# Substitutions at the interface of a nanobody with PksJ

## The starting design and its site

The starting design is a 118-residue nanobody (VHH) modelled against a mostly helical face of a segment of the bacterial polyketide synthase PksJ. Nothing is measured in the laboratory: structures and outcomes are all computed predictions.

Target sequence: MDKEQLINYMKMTLAEIIGCDADDIDENTSFFKLGITSVQALKVINKMRKKLNVEINPAAIFQYKCISDLAAYFLTLI

Starting nanobody sequence: EVQLQASGGGLVQPGGSLRLSCAASGITLSDYDMSWYRQAPGKQREVVATILAEGIIAYQDSVEGRFTISRDMAKNTVYLQMNSLKPEDTAVYFCNAESAYDPDVDYWGQGTQVTVSS

Computed backbone of the complex, before any changes:
Amino acid sequence: MDKEQLINYMKMTLAEIIGCDADDIDENTSFFKLGITSVQALKVINKMRKKLNVEINPAAIFQYKCISDLAAYFLTLI
Amino acid sequence: EVQLQASGGGLVQPGGSLRLSCAASGITLSDYDMSWYRQAPGKQREVVATILAEGIIAYQDSVEGRFTISRDMAKNTVYLQMNSLKPEDTAVYFCNAESAYDPDVDYWGQGTQVTVSS
């Protein structure tokens, strides 16, 4: 899975969880501006853990500003 | 063949309590992450509470301390105990089951209406 494919999967995942259109999510918009709550963060991280079949620190969403940065981190784990 | 039957909604006064139930068939709860979502008129659907297959629980900030998600494995049923209800909790509540092994596999129940009004 390359970075573009991962970013697109993360957009679809986040859109499903927050109830919006994935095309409306910019991968460079900060998670704080997106208003991600702790339960939403847990669901994103848990879906990514299952999709990538790796151990992922649940706090990782708070260590990175946006989807693009978090996707780069995930690529180091696979 | 997978069915999630949500029930327990109704009309209640502020400060009241309701218990929602989501009876599952066609799946085993130990293989699924279970969530409650709600959607108020004119608003986006939002996750309210989740319990992962391994038992980790998280809540939306606005309901933490008032709502409790739980499950009964013998009855294959997930619950949402809602205490200290407020008018802003008024919404249709939905249960969701996501595979613990494949995040692209999930199922939705029909909604149950919760109305909090004096």

Numbering is sequential along each chain and follows no antibody scheme. Binder residues V47, T50 and A58 gather around target V39, while binder L52 rests against target L42 and N46. The rest of the site is rich in basic residues. Binder E98 forms salt bridges with target K43, K47 and K50, and binder D33, E54 and D104 pair with target K50, R49 and K51, respectively. This nanobody is the first working design, and a mutant replaces the working design only when predicted binding improves.

## The CDR loops and the basic helix

The first mutant combines L52F in CDR2 with S99N, P103F and D104G in CDR3, and predicted binding is greatly reduced. In the working design, P103 lies against target K47, K50 and K51, and D104 hydrogen-bonds to target Y9 beside its salt bridge. Glycine cannot make these side-chain bonds, and the phenylalanines may crowd the helix. The mutant cannot be placed reliably, so both explanations are inferences.

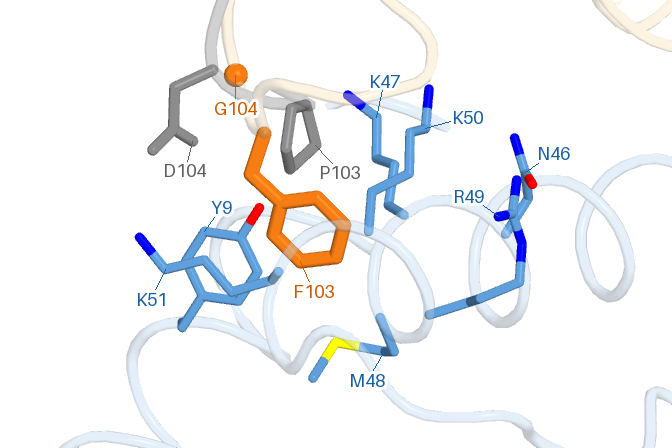
P103F and D104G overlaid on the earlier pose near target Y9, K47, K50 and K51, with old side chains gray, new ones orange and target residues blue. In every panel, a dashed line is a polar contact in that particular model; the text goes by what most predictions agree on, which may be fewer bonds.

S35F in CDR1 with Y59H in CDR2 gives a large predicted loss. Binder S35 originally hydrogen-bonds to target K43, whereas Y59 only grazes target S38 and V39. No dependable pose emerges. Replacing a small hydroxyl group with a bulky nonpolar ring beside a lysine is a plausible cause, although the histidine may contribute.

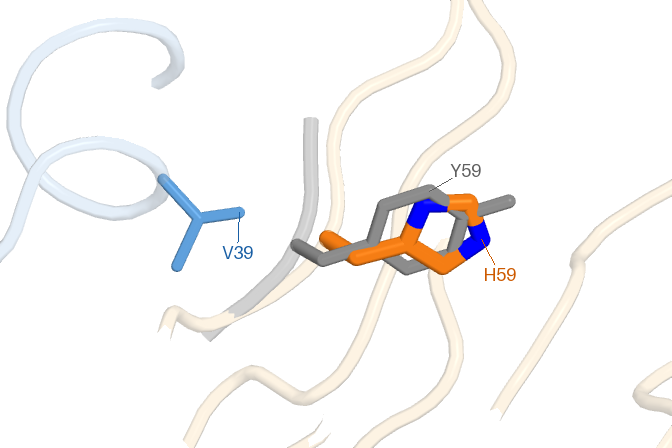
Y59H overlaid on the earlier pose, beside target V39.

The pair D33W and L52Q is strongly disfavored by the calculation. Tryptophan removes the CDR1 carboxylate that bonds to target N46 and K50, and glutamine puts a polar amide where leucine meets the hydrophobic target L42. Either change could account for the lack of a well-defined complex.

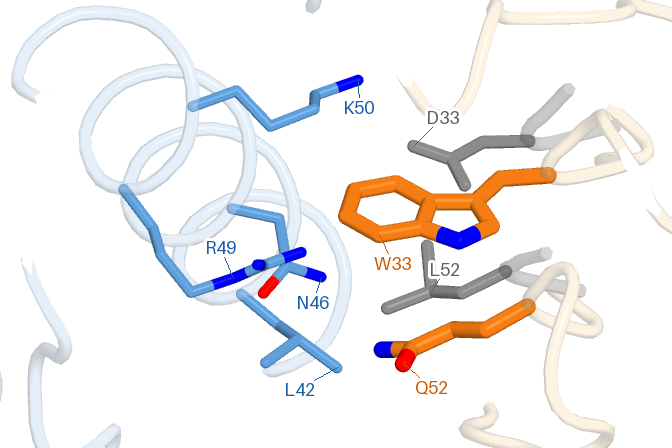
D33W and L52Q with target L42, N46, R49 and K50.

With E98Q and D104E, both in CDR3, computed binding goes down sharply. Glutamine keeps roughly the shape of E98 but lacks the charge that attracts target K43, K47 and K50. Glutamate keeps the charge of D104 but lengthens the side chain that meets target Y9 and K51. The mutant's position is too uncertain to show new contacts.

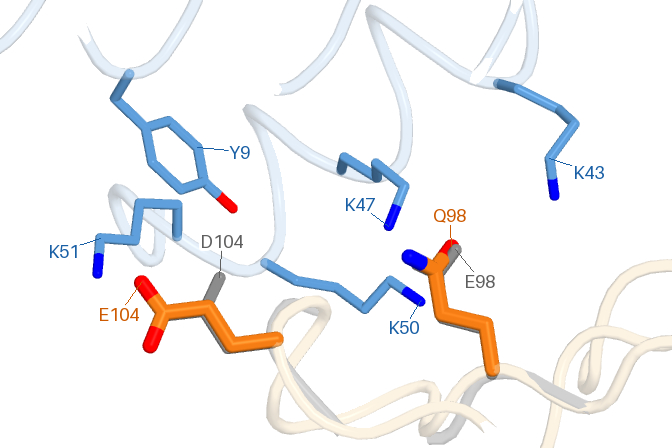
E98Q and D104E superimposed on the earlier pose, with target Y9, K43, K47, K50 and K51.

When D104E is paired with L52A, predicted binding is reduced. A52 no longer reaches target L42 and only brushes N46, and E104 finds no stable partner. Binder V47 also loses target K43, and binder E54 loses its salt bridge to target R49. Because this mutant carries D104E yet retains a pose, the heavier predicted loss in the previous one probably involves E98Q.

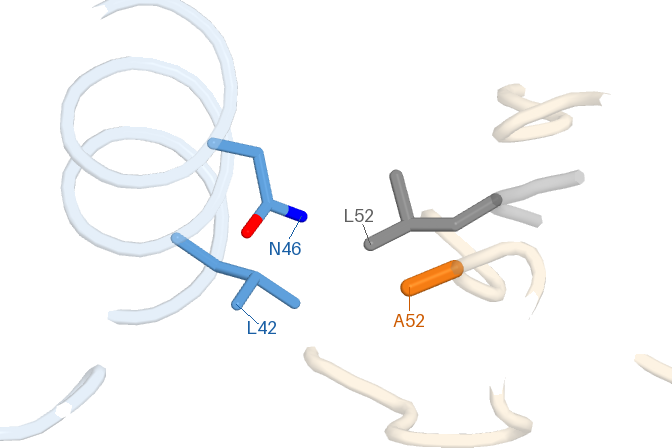
L52A beside target L42 and N46.

## CDR2 and the surface from target V39 to K50

The CDR2 substitutions E54D and Y59I have a positive predicted effect, and the mutant becomes the working design. Their own contacts do not explain this: the shorter D54 gives up the salt bridge to target R49, and I59 stays as marginal to target S38 and V39 as the tyrosine. Nearby, binder Q60 gains contact with target T37 and V39, and binder D61 with T37, while binder V47 loses target K43. A shift in how the nanobody sits may be responsible.

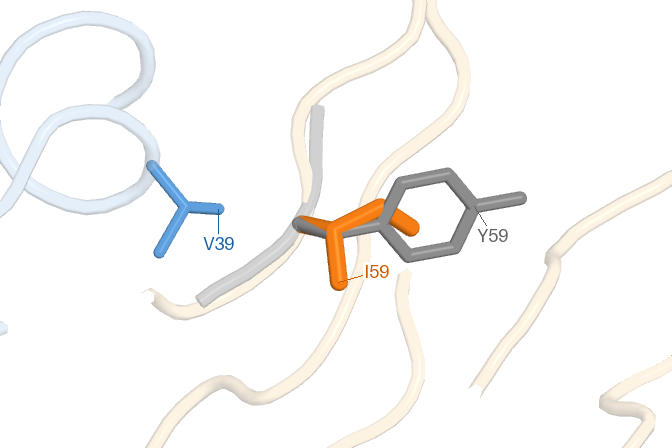
Y59I next to target V39.

Adding L52G and S99N to this design produces a large predicted loss. Glycine removes the side chain that covers target L42 and N46 and may loosen CDR2. Binder S99 bonds to target K50 through backbone, an interaction asparagine could in principle keep. Position 52 is therefore the likelier cause, but there is no reliable pose to confirm it.

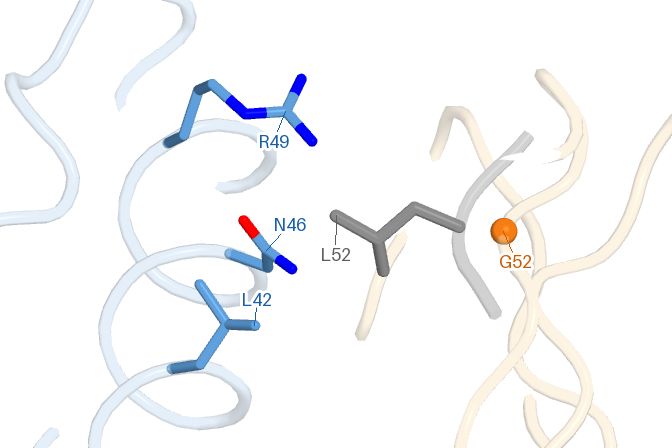
L52G with target L42, N46 and R49.

For the mutant carrying L52A, I59Y, D102R and P103Y, the predicted effect is strongly negative. Binder positions 59 and 102 have little contact with the target beforehand, whereas L52 covers target L42 and N46 and P103 lies along target K47, K50 and K51. Shrinking the leucine while replacing the rigid proline may disturb both patches, and the calculation settles on no clear arrangement.

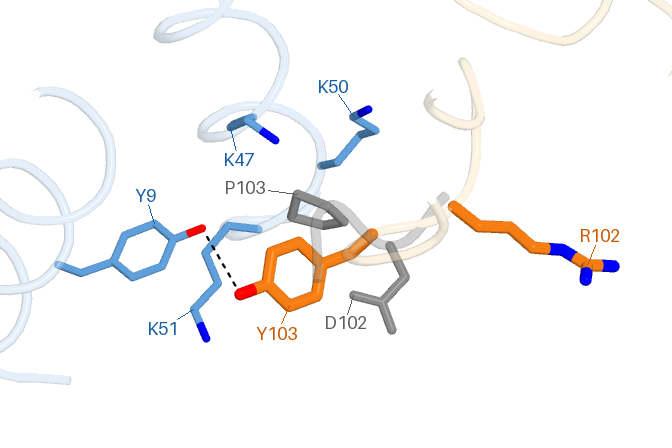
P103Y and D102R near target Y9, K47, K50 and K51.

Computed binding goes down with D33E and T50A. The longer E33 keeps the salt bridge to target K50 and adds another to K43, but gives up the hydrogen bond to N46. A50 scarcely reaches target V39, where threonine rests against both V39 and K43. Binder A58 also loses target L42, and binder D104 its pairing with target K51. The new ion pair apparently does not make up for these losses.

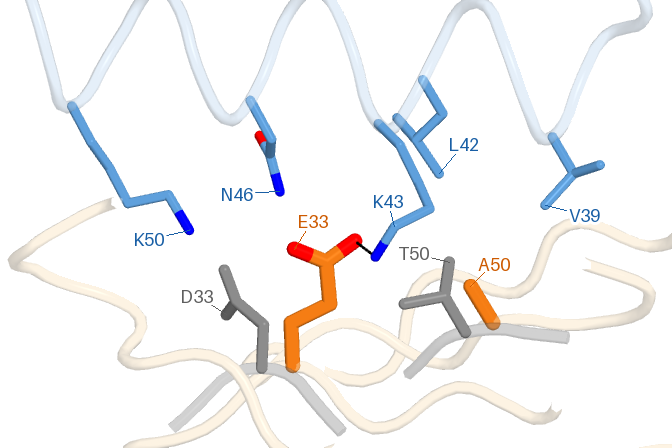
D33E and T50A with target V39, L42, K43, N46 and K50.

For the mutant carrying T50Y, L52M, I59Y and D102R, predicted binding is improved, and all four pass into the working design. Y50 spreads across target V39, L42 and K43 and hydrogen-bonds to N46, a good chemical match for an aromatic ring with a polar tip. M52 maintains hydrophobic contact with target L42, while Y59 and R102 remain peripheral.

In the binder framework, Y37 now meets target I17 and K43, and R45 bonds to the backbone of target E16. Binder Q44, A58 and Q60 lose contact with target G19, L42 and V39, respectively. Y50 is the most plausible contributor, though it is not tested alone. The result also suggests that I59Y and D102R are not the main problem in the earlier mutant containing them.

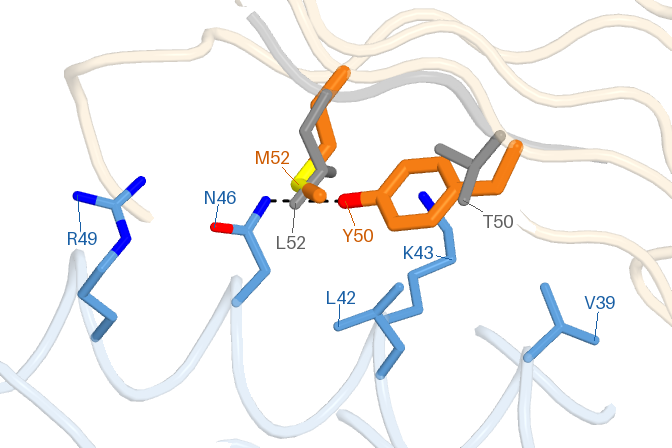
T50Y and L52M with target V39, L42, K43, N46 and R49.

The combination of Y50I, Y59S, N96W and P103W is heavily disfavored by the calculation. Isoleucine lacks both the broad ring of Y50 and a hydroxyl to offer target N46. The tryptophans add considerable bulk where N96 just reaches target K43 and where P103 meets target K50 and K51. No trustworthy pose results, and the individual effects cannot be separated.

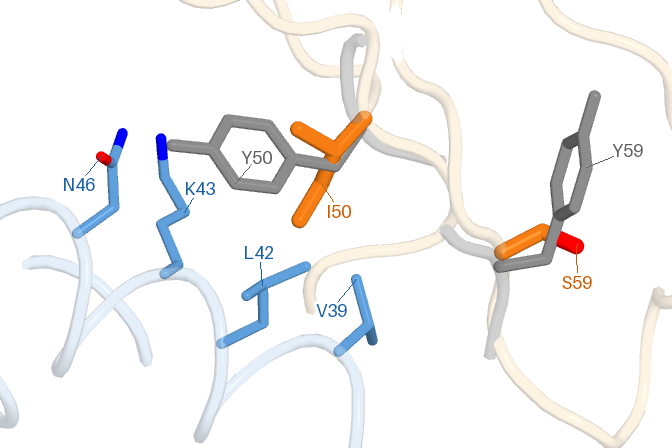
Y50I and Y59S overlaid on the earlier pose, with target V39, L42, K43 and N46.

## CDR3 and the surface around target K47 to K51

Predicted binding is greatly reduced by E98Q with P103L. The amide cannot reproduce the salt bridges of E98 to target K43, K47 and K50, and leucine removes the backbone constraint of proline beside target K50 and K51. As in the earlier E98Q mutant, the nanobody has no well-defined placement, consistent with a need for negative charge at position 98.

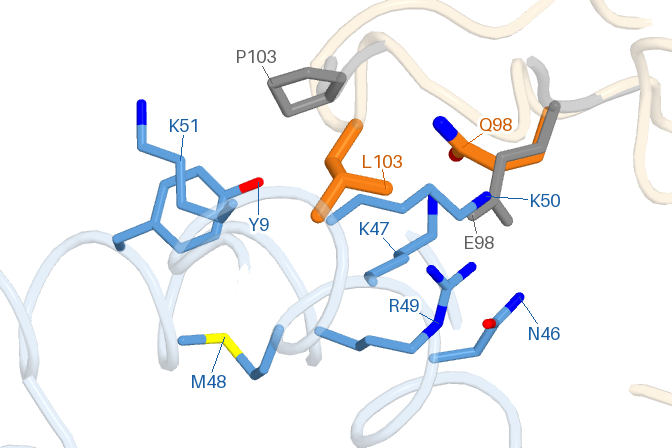
E98Q and P103L superimposed on the earlier pose, with target Y9 and N46 through K51.

P103Y together with D106S has a strongly negative predicted effect. Y103 still lies against target K50 and K51 and also reaches Y9. Binder D106 sits near the like charge of target E16 but forms a salt bridge with target K47, whereas S106 makes no lasting contact. Binder R45 also loses its contacts with target E16, I18 and G19. The lost salt bridge and framework contacts may outweigh whatever the ring adds.

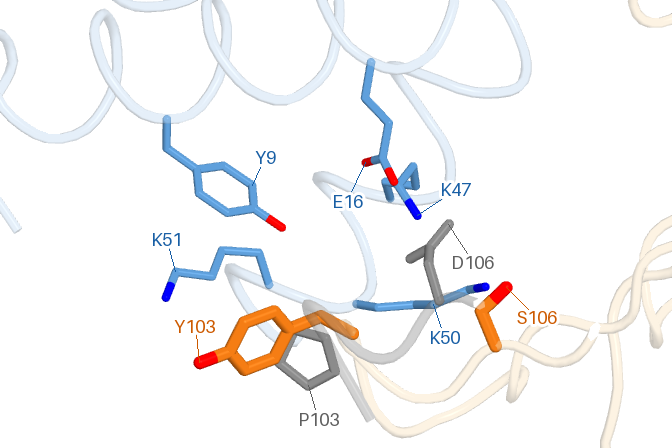
P103Y and D106S with target Y9, E16, K47, K50 and K51.

With Y50S and E98K, computed binding goes down steeply. Serine is too small to span target V39, L42 and K43 as tyrosine does, and lysine brings a positive charge to a position surrounded by target lysines. Lost packing and repulsion are both reasonable explanations, although the mutant's pose is unresolved.

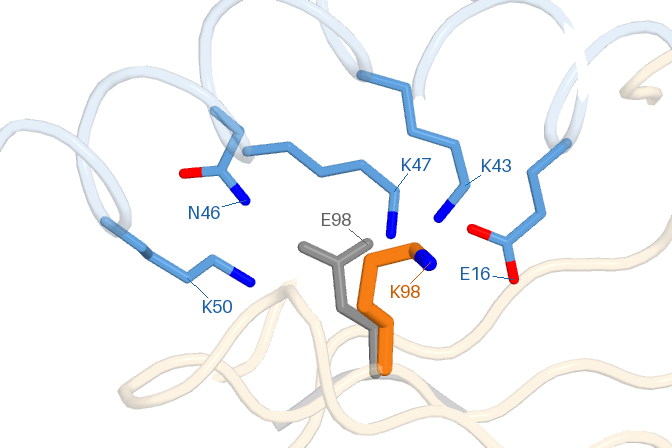
E98K overlaid on the earlier pose, among target E16, K43, N46, K47 and K50.

The adjacent substitutions S99D and A100T give a predicted gain and join the working design. D99 preserves the backbone hydrogen bond to target K50, and its charge may suit the basic surroundings even without a salt bridge. Where A100 only skims target R49 and K50, T100 makes backbone and side-chain hydrogen bonds with R49. These may outweigh the contacts lost between binder Y37 and target I17 and between binder R45 and target I18 and G19, but neither substitution is isolated.

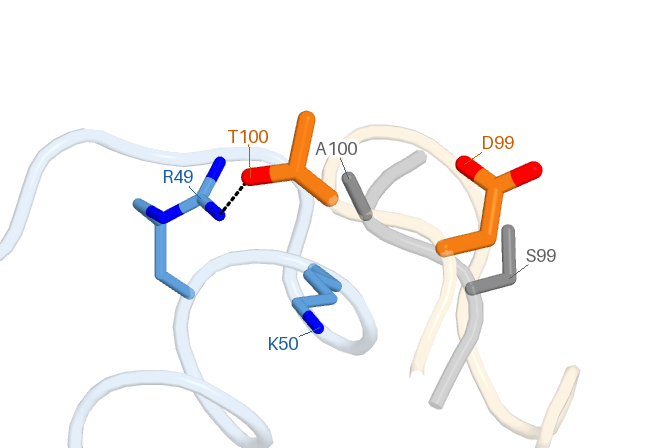
A100T and S99D beside target R49 and K50.

The substitutions P103I and D106K give a large predicted loss. I103 keeps contact with target K51 but not K50. K106 forms a salt bridge with target E16, but now places a like charge beside target K47, the former partner of D106. Binder Y37, E98 and D104 lose packing with target K43, packing with K47 and the hydrogen bond to Y9, respectively. New contacts from binder Y50 to target V39 and binder Y59 to target S38 apparently do not compensate.

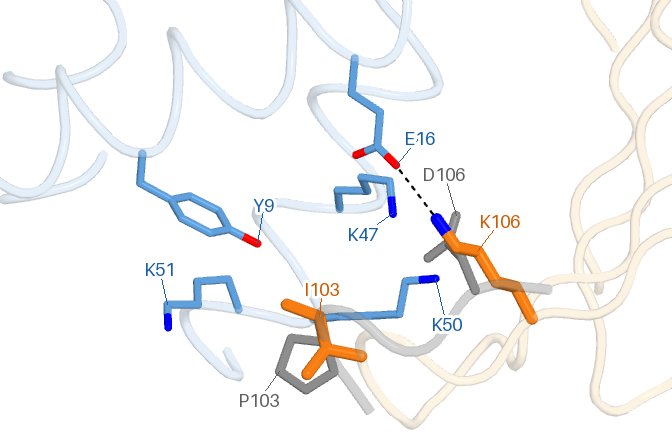
P103I and D106K with target Y9, E16, K47, K50 and K51.

## The interface as a whole

The best design overall carries T50Y, L52M, E54D, S99D, A100T and D102R, with position 59 back at its original tyrosine. Its predicted binding is greatly improved over the starting design, and its interface is modelled with moderate confidence.

Final nanobody sequence: EVQLQASGGGLVQPGGSLRLSCAASGITLSDYDMSWYRQAPGKQREVVAYIMADGIIAYQDSVEGRFTISRDMAKNTVYLQMNSLKPEDTAVYFCNAEDTYRPDVDYWGQGTQVTVSS

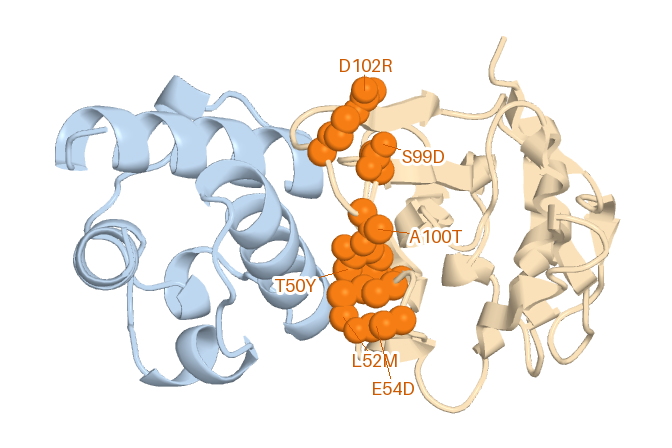
The whole final complex, with the target pale blue, the binder pale orange and side chains that differ from the start as orange spheres.

Against target V39, L42, K43 and N46, the predictions favor substantial, largely nonpolar side chains from CDR2: a tyrosine at binder position 50 that both packs and hydrogen-bonds, and methionine or leucine at 52, supported by V47 and A58. Against the target's lysines, they favor acidic binder residues, with E98 at the center and D33 and D106 on its flanks. Binder S35, T100 and D104 supply short polar side chains for hydrogen bonds to target K43, R49 and Y9, and binder P103 fits against target K50 and K51. Binder positions 54, 59 and 102 appear more tolerant.

The calculation disfavors mutants that neutralize or reverse the charge at binder position 98 or 106, shrink 50 or 52, lengthen or remove the side chain at 104, put large rings at 33 or 35, or replace P103. Every mutant carries several substitutions, so these preferences are inferred from combinations. Taken together, the predictions favor a binder that covers the hydrophobic patch, keeps its carboxylates among the lysines and adds hydrogen bonds at the rim.